# Reading a nanobody's interface with a Zn-ribbon motif protein

The target was a Zn-ribbon motif protein, with this sequence: MAKPNKKGPSRTVDVFCAKCKAQLFKYRKGGKGALIKCFKERIVEDNTKIPCTCPECGQIFARDTLVRGAPAFKMVGGKVTFK

The starting nanobody, numbered sequentially along its chain, was: EVQLVESGGGLVQPGGSLRLSCAASGRTSSIIYMAWYRQAPGKGRELVAGIDTSGRTVYADSVKGRFTISRDNAKNTLYLQMNSLRPEDTAVYYCVAQAESPYGSRSGYAEITDYWGQGTLVTVSS

Structure prediction before any mutation:
Amino acid sequence: MAKPNKKGPSRTVDVFCAKCKAQLFKYRKGGKGALIKCFKERIVEDNTKIPCTCPECGQIFARDTLVRGAPAFKMVGGKVTFK
Amino acid sequence: EVQLVESGGGLVQPGGSLRLSCAASGRTSSIIYMAWYRQAPGKGRELVAGIDTSGRTVYADSVKGRFTISRDNAKNTLYLQMNSLRPEDTAVYYCVAQAESPYGSRSGYAEITDYWGQGTLVTVSS
């Protein structure tokens, strides 16, 4: 079977600032639910300069945290969209 | 609660320098990000520079190389050193702090509150 390893995320979504619509990063998303926590290792094409902060409008959209010891963003509700 | 008071604005000639200060008081330990925004007449507010608790910075392209953001954690004071000022830098400059609430009503998400100063006017005469 030539299928990818199912343990990894199956798709990449584009994540945008809800306020100014700047593209913040691409994320390898494992499921269909909301982005509540984003593991930093799954972030692709990071357009931010300061973590968790929109580089165009300065809106904080997440907080640095650890999830089971792994670096992650704890998202702020309503501050991003994705597609 | 966080309170922010800006100072250091004024009138300066093109090519001059100013240093803005922003004194933070109250629950300053909850601050995770501080920034300078500006608003020129007839325009929206725009990010000038930002700094996080680890000292990482971001700058608007229009000010990169001329402005320097910094923070004195012991004094809870944010600074903006503005060099090589131009008439287009004329604006009201606002200090902003973004602080994490201890606990929000939504257990899965972070809760962030924005605090704004009253602004300090910078005028660069042409």

No affinity measurements lie behind what follows; the structures and outcomes are all computed predictions.

## Around the target's Arg63

The first step put aspartate in place of Glu100, in the binder's CDR3 loop, and predicted binding improved. Both acids formed a salt bridge with the target's Arg63, but with aspartate the binder's Gln98 also gained a hydrogen bond to the target's Gln59. The shorter side chain may have let the loop settle more favorably while keeping the charges paired. This variant became the current lead.

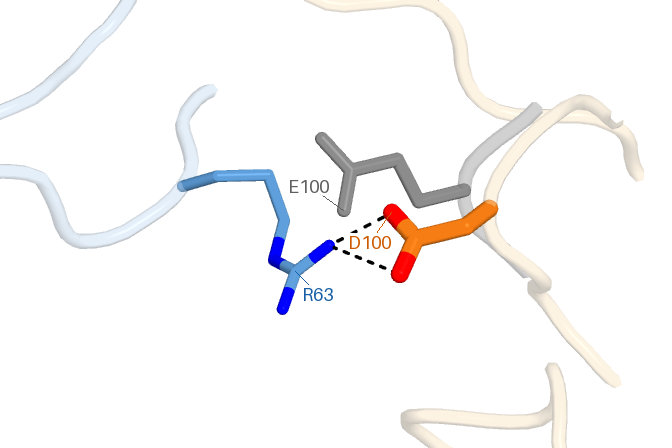
Aspartate (orange) in place of the binder's Glu100 (gray), with the target's Arg63 (blue). These views use one predicted model apiece and draw its polar contacts as dashes; the text counts only contacts that most of the models share.

With leucine in place of Asp100, the binder was expected to grip far more loosely than the current lead. Leucine is close to aspartate in size but cannot form a salt bridge with the target's Arg63, a plausible reason for the drop. The variant had no reliable bound structure, and Asp100 stayed.

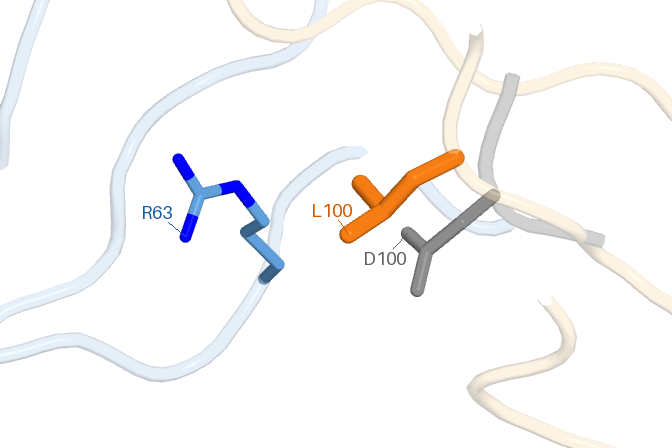
Leucine in place of the binder's Asp100, with the target's Arg63.

Tryptophan in place of Ile32, in CDR1, made the nanobody a far worse predicted binder. The isoleucine had rested against the target's Ile60 and Arg63, where a large double ring may not have fitted. The variant could not be placed with confidence, so crowding was only an inference. Ile32 was kept.

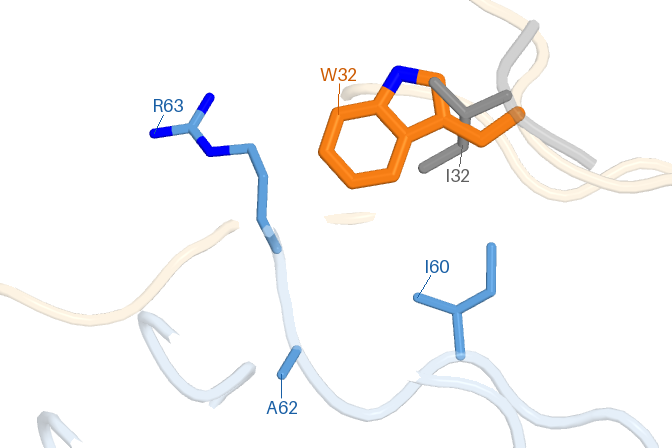
Tryptophan in place of the binder's Ile32, with the target's Ile60, Ala62 and Arg63.

## Along CDR2 and CDR3

Predicted binding fell sharply with glycine in place of Ala110, in CDR3. The alanine had touched the target's Lys74 and Val76, while its backbone hydrogen-bonded to that of the target's Met75. Glycine can make the same bond, but it lacks the methyl group and is more flexible, which may have unsettled the pairing. No dependable complex emerged, and the mutation was dropped.

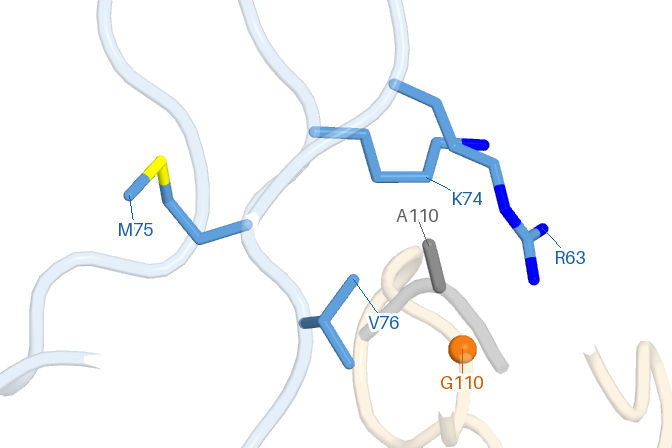
Glycine in place of the binder's Ala110, with the target's Arg63, Lys74, Met75 and Val76.

Once serine stood in place of Gly50, in the binder's CDR2, the modelled grip was much looser than the current lead's. The glycine had only grazed the target's Ile50, and the variant's binding mode was uncertain, so the contacts explained little. Perhaps there was no room for even a small side chain. The glycine remained.

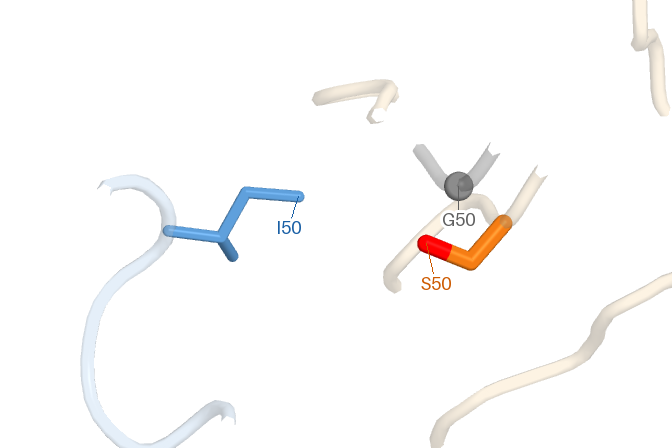
Serine in place of the binder's Gly50, with the target's Ile50.

Back in CDR3, asparagine in place of Asp100 made computed binding far worse. Asparagine nearly matches aspartate in shape and can still form hydrogen bonds, yet it gave no trustworthy pose. Taken with the leucine result, this suggested that the negative charge facing the target's Arg63 was what mattered. The current lead kept its aspartate.

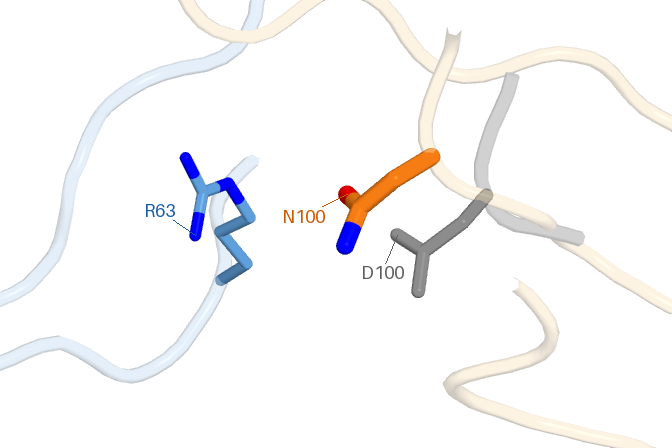
Asparagine in place of the binder's Asp100, with the target's Arg63.

Predicted affinity was about unchanged with glutamine in place of Tyr109, also in CDR3. The tyrosine had lain against the target's Ile36, Met75, Val76 and Gly77, and of these glutamine retained Ile36 and Gly77. The aromatic ring and its extra contacts apparently added little. With no clear gain from the swap, Tyr109 stayed.

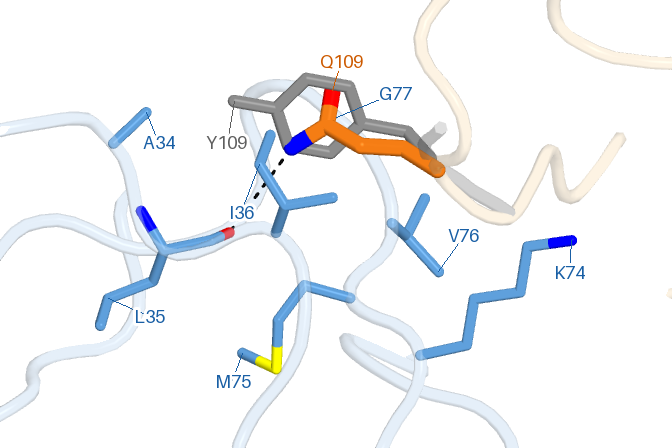
Glutamine in place of the binder's Tyr109, with target residues including Ile36, Met75, Val76 and Gly77.

## CDR1 and CDR3

With glutamate in place of Tyr33, in CDR1, the binder was predicted to hold the target far less tightly. The tyrosine had covered the target's Thr53, Gly58 and Ile60. Burying an acid on that uncharged patch would probably strip away its water without supplying a countercharge, although the variant's own position could not be established. It was set aside.

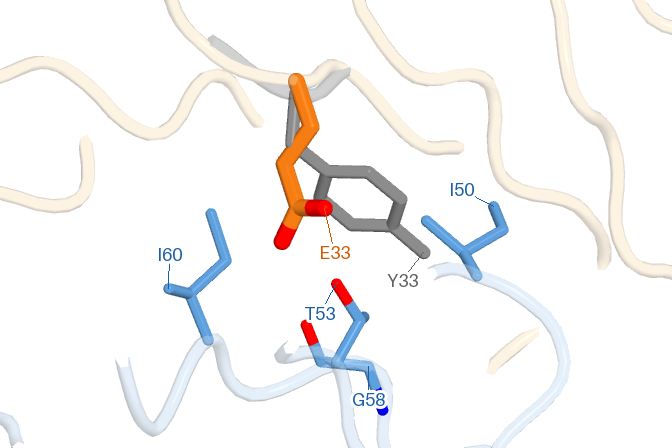
Glutamate in place of the binder's Tyr33, laid onto the earlier design's pose, with the target's Ile50, Thr53, Gly58 and Ile60.

Aspartate in place of Gly108, in CDR3, made for a much poorer predicted binder. The glycine had made only glancing contact with the target's Ile36, Lys37 and Lys74. Nearby lysines might seem to invite an acid, but no convincing complex resulted. The loop may have needed glycine's small size or backbone freedom, something the contacts could not settle. Gly108 was retained.

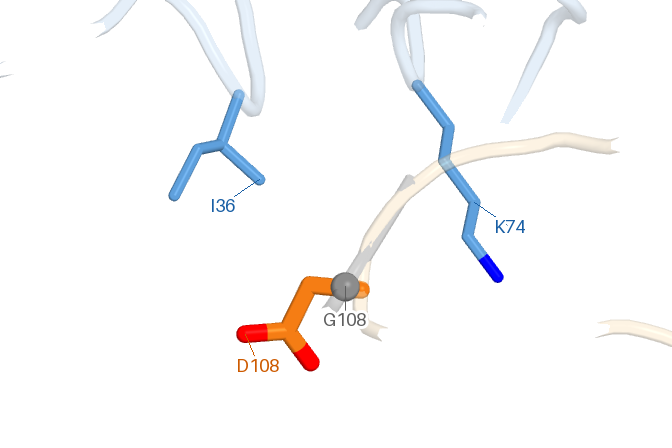
Aspartate in place of the binder's Gly108, with the target's Ile36 and Lys74.

Computed binding dropped steeply with isoleucine in place of Gln98, in CDR3. The glutamine had hydrogen-bonded to the target's Gln59 and to the backbone of its Gly58 and Ile60, while also leaning on Ile60. Isoleucine's side chain cannot form such bonds, a likely cause of the loss, though there was no reliable pose to confirm it. The mutation went no further.

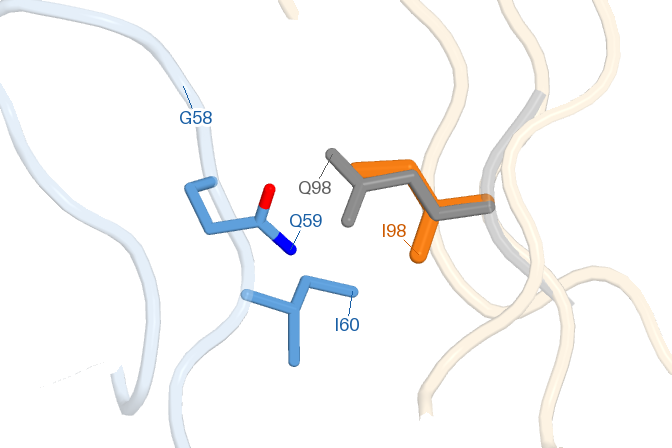
Isoleucine in place of the binder's Gln98, laid onto the earlier design's pose, with the target's Gly58, Gln59 and Ile60.

Given aspartate in place of Ile32, in CDR1, the binder was expected to grip more loosely than the current lead. An acid might in principle have paired with the target's Arg63, but it removed the nonpolar surface that had met the target's Ile60. The bound arrangement was again uncertain. Alongside the larger loss with tryptophan, this pointed to a preference for a medium-sized hydrophobic residue, and Ile32 stayed.

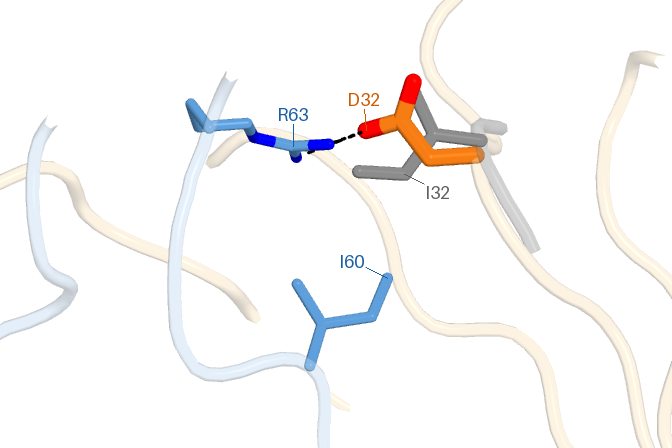
Aspartate in place of the binder's Ile32, with the target's Ile60 and Arg63.

## The target's surface from Lys49 to Ile60

Leucine in place of Val58, in the binder's CDR2, made predicted binding far better. Valine had touched the target's Lys49 and Ile50, whereas leucine met Ile50 and Pro55. Its extra carbon and longer reach may have given a closer fit to this nonpolar stretch of loop. The variant, carrying Leu58 and Asp100, became the current lead.

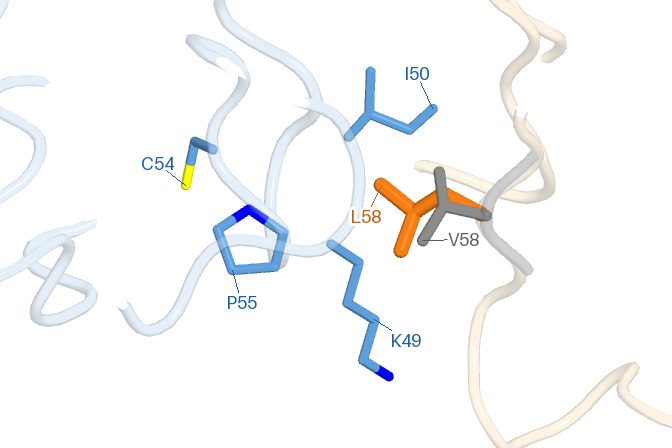
Leucine in place of the binder's Val58, with the target's Lys49, Ile50, Cys54 and Pro55.

Modelled binding improved with leucine in place of Tyr33, in CDR1. In the current lead the tyrosine had contacted the target's Ile50, Thr53, Gly58 and Ile60, and leucine kept just the isoleucines. Read beside the glutamate result, this suggested that hydrophobic fit mattered more here than breadth of contact. Leu33 was carried forward with Leu58 and Asp100.

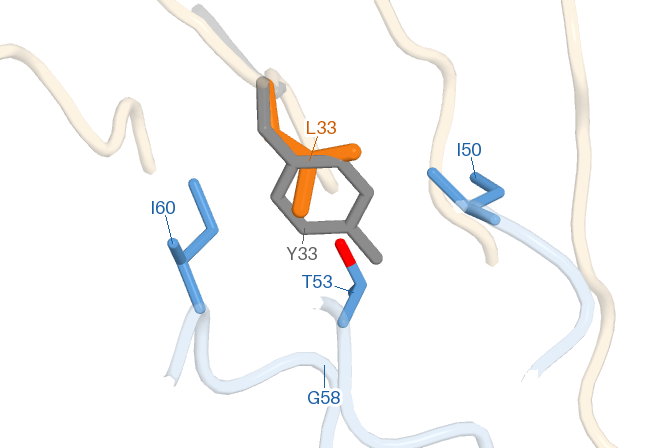
Leucine in place of the binder's Tyr33, with the target's Ile50, Thr53, Gly58 and Ile60.

Once tryptophan was in place of Gln98, in CDR3, the predicted grip was weaker than the current lead's. The ring lay against the target's Gly58 and Ile60, but glutamine's hydrogen bonds were gone. Elsewhere, the binder's Ile112 lost touch with the target's Ile60 and Val76, while the binder's Leu47 gained contact with the target's Gly58. As with isoleucine, nonpolar bulk seemed a poor substitute for hydrogen bonding, and Gln98 was kept.

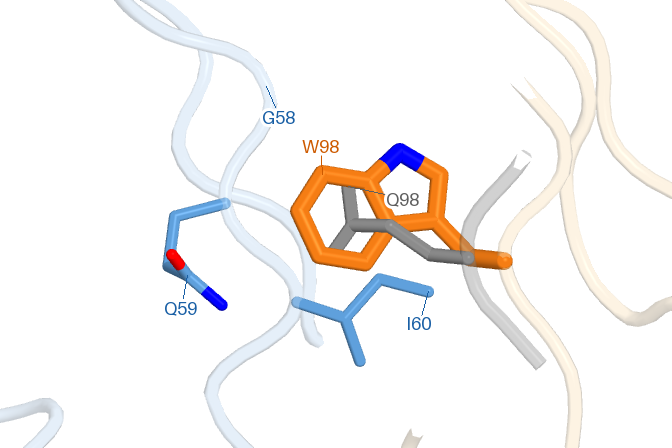
Tryptophan in place of the binder's Gln98, with the target's Gly58, Gln59 and Ile60.

Isoleucine in place of Leu58, in CDR2, made little difference to computed binding. In the current lead, leucine touched only the target's Ile50, and isoleucine met both Ile50 and Lys49. Since neither reached the target's Pro55 here, the earlier gain over valine may have owed more to side-chain size than to that particular contact. Leu58 remained.

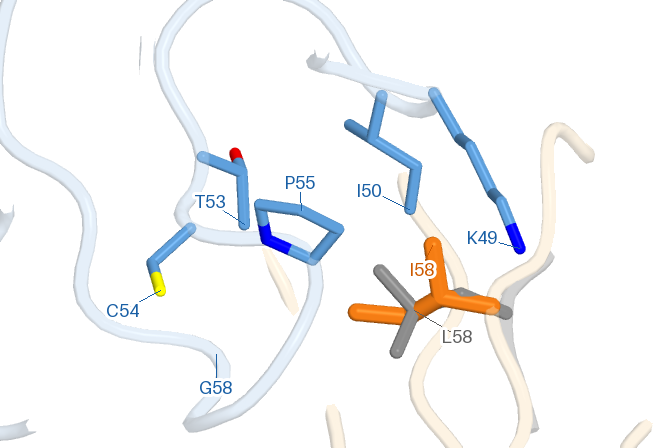
Isoleucine in place of the binder's Leu58, with target residues including Lys49, Ile50 and Pro55.

## CDR3 beside the target's Met75

Expected binding stayed about level with arginine in place of the binder's Tyr109. Arginine preserved the contacts with the target's Ile36 and Gly77, lost the one with its Met75 and added a hydrogen bond to the backbone of its Leu35. Like the glutamine step, this suggested a tolerant position, where quite different long side chains could serve. The current lead did not change.

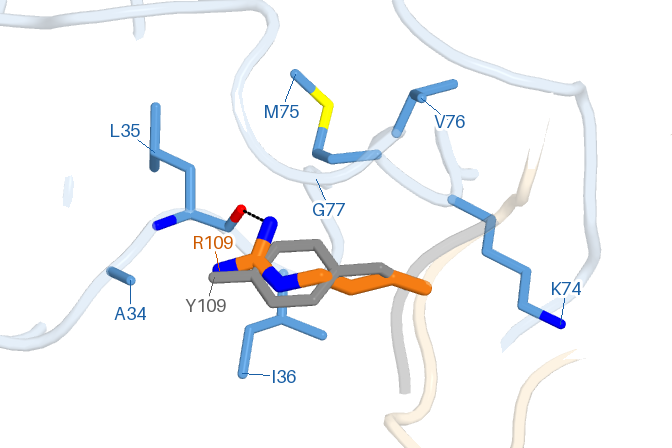
Arginine in place of the binder's Tyr109, with target residues including Leu35, Ile36, Met75 and Gly77.

With aspartate in place of Ala110, the binder was predicted to grip far more loosely than the current lead. Aspartate still touched the target's Lys74 and Val76 and kept the backbone bond to its Met75. It even added a backbone bond to the target's Gly77, though contact with the target's Arg63 disappeared. Those changes hardly explained so large a drop, but confining a charge beside the target's Val76 may have been costly. Ala110 stayed.

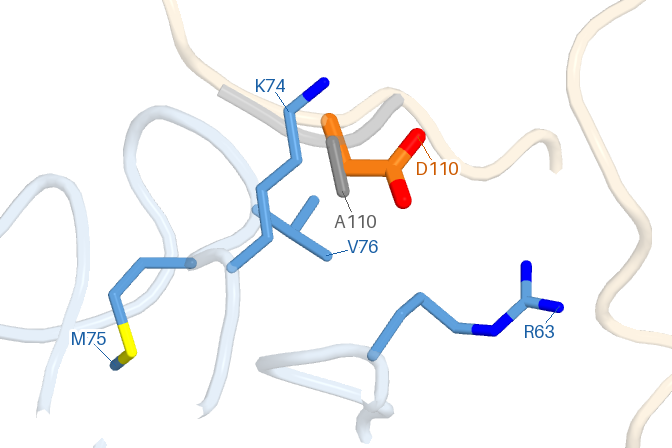
Aspartate in place of the binder's Ala110, with the target's Arg63, Lys74, Met75 and Val76.

## The whole interface

The best design of the series had leucine in place of Tyr33, leucine in place of Val58 and aspartate in place of Glu100. It was predicted to bind far better than the starting nanobody, and its interface was modelled with confidence.

Its sequence was: EVQLVESGGGLVQPGGSLRLSCAASGRTSSIILMAWYRQAPGKGRELVAGIDTSGRTLYADSVKGRFTISRDNAKNTLYLQMNSLRPEDTAVYYCVAQADSPYGSRSGYAEITDYWGQGTLVTVSS

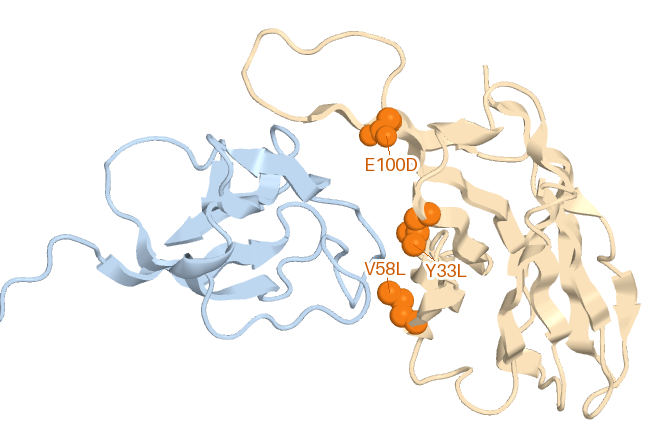
The whole final complex, with the target in pale blue, the binder in pale orange and the side chains that differ from the start as orange spheres.

Against the target's Ile50 and Ile60, the predictions favored medium-sized hydrophobic side chains: isoleucine at binder position 32, leucine at 33, and leucine or isoleucine at 58. They also favored glutamine at binder position 98, hydrogen-bonding along the target's Gly58 to Ile60, and an acid at 100, preferably aspartate, to pair with the target's Arg63. The binder's Tyr37, Leu47, Asp52, Arg56 and Ile112 made contacts too, but were never varied.

Elsewhere on the binder, the predictions favored keeping glycine at 50 and 108, and alanine at 110, where the backbone paired with the target's Met75. Position 109 accepted tyrosine, glutamine or arginine about equally. The changes to avoid, on this computed evidence, were an acid at binder position 32, 33, 108 or 110, a bulky ring at 32, a neutral residue at 100, a hydrophobic replacement at 98, and even such modest swaps as serine at 50 or glycine at 110.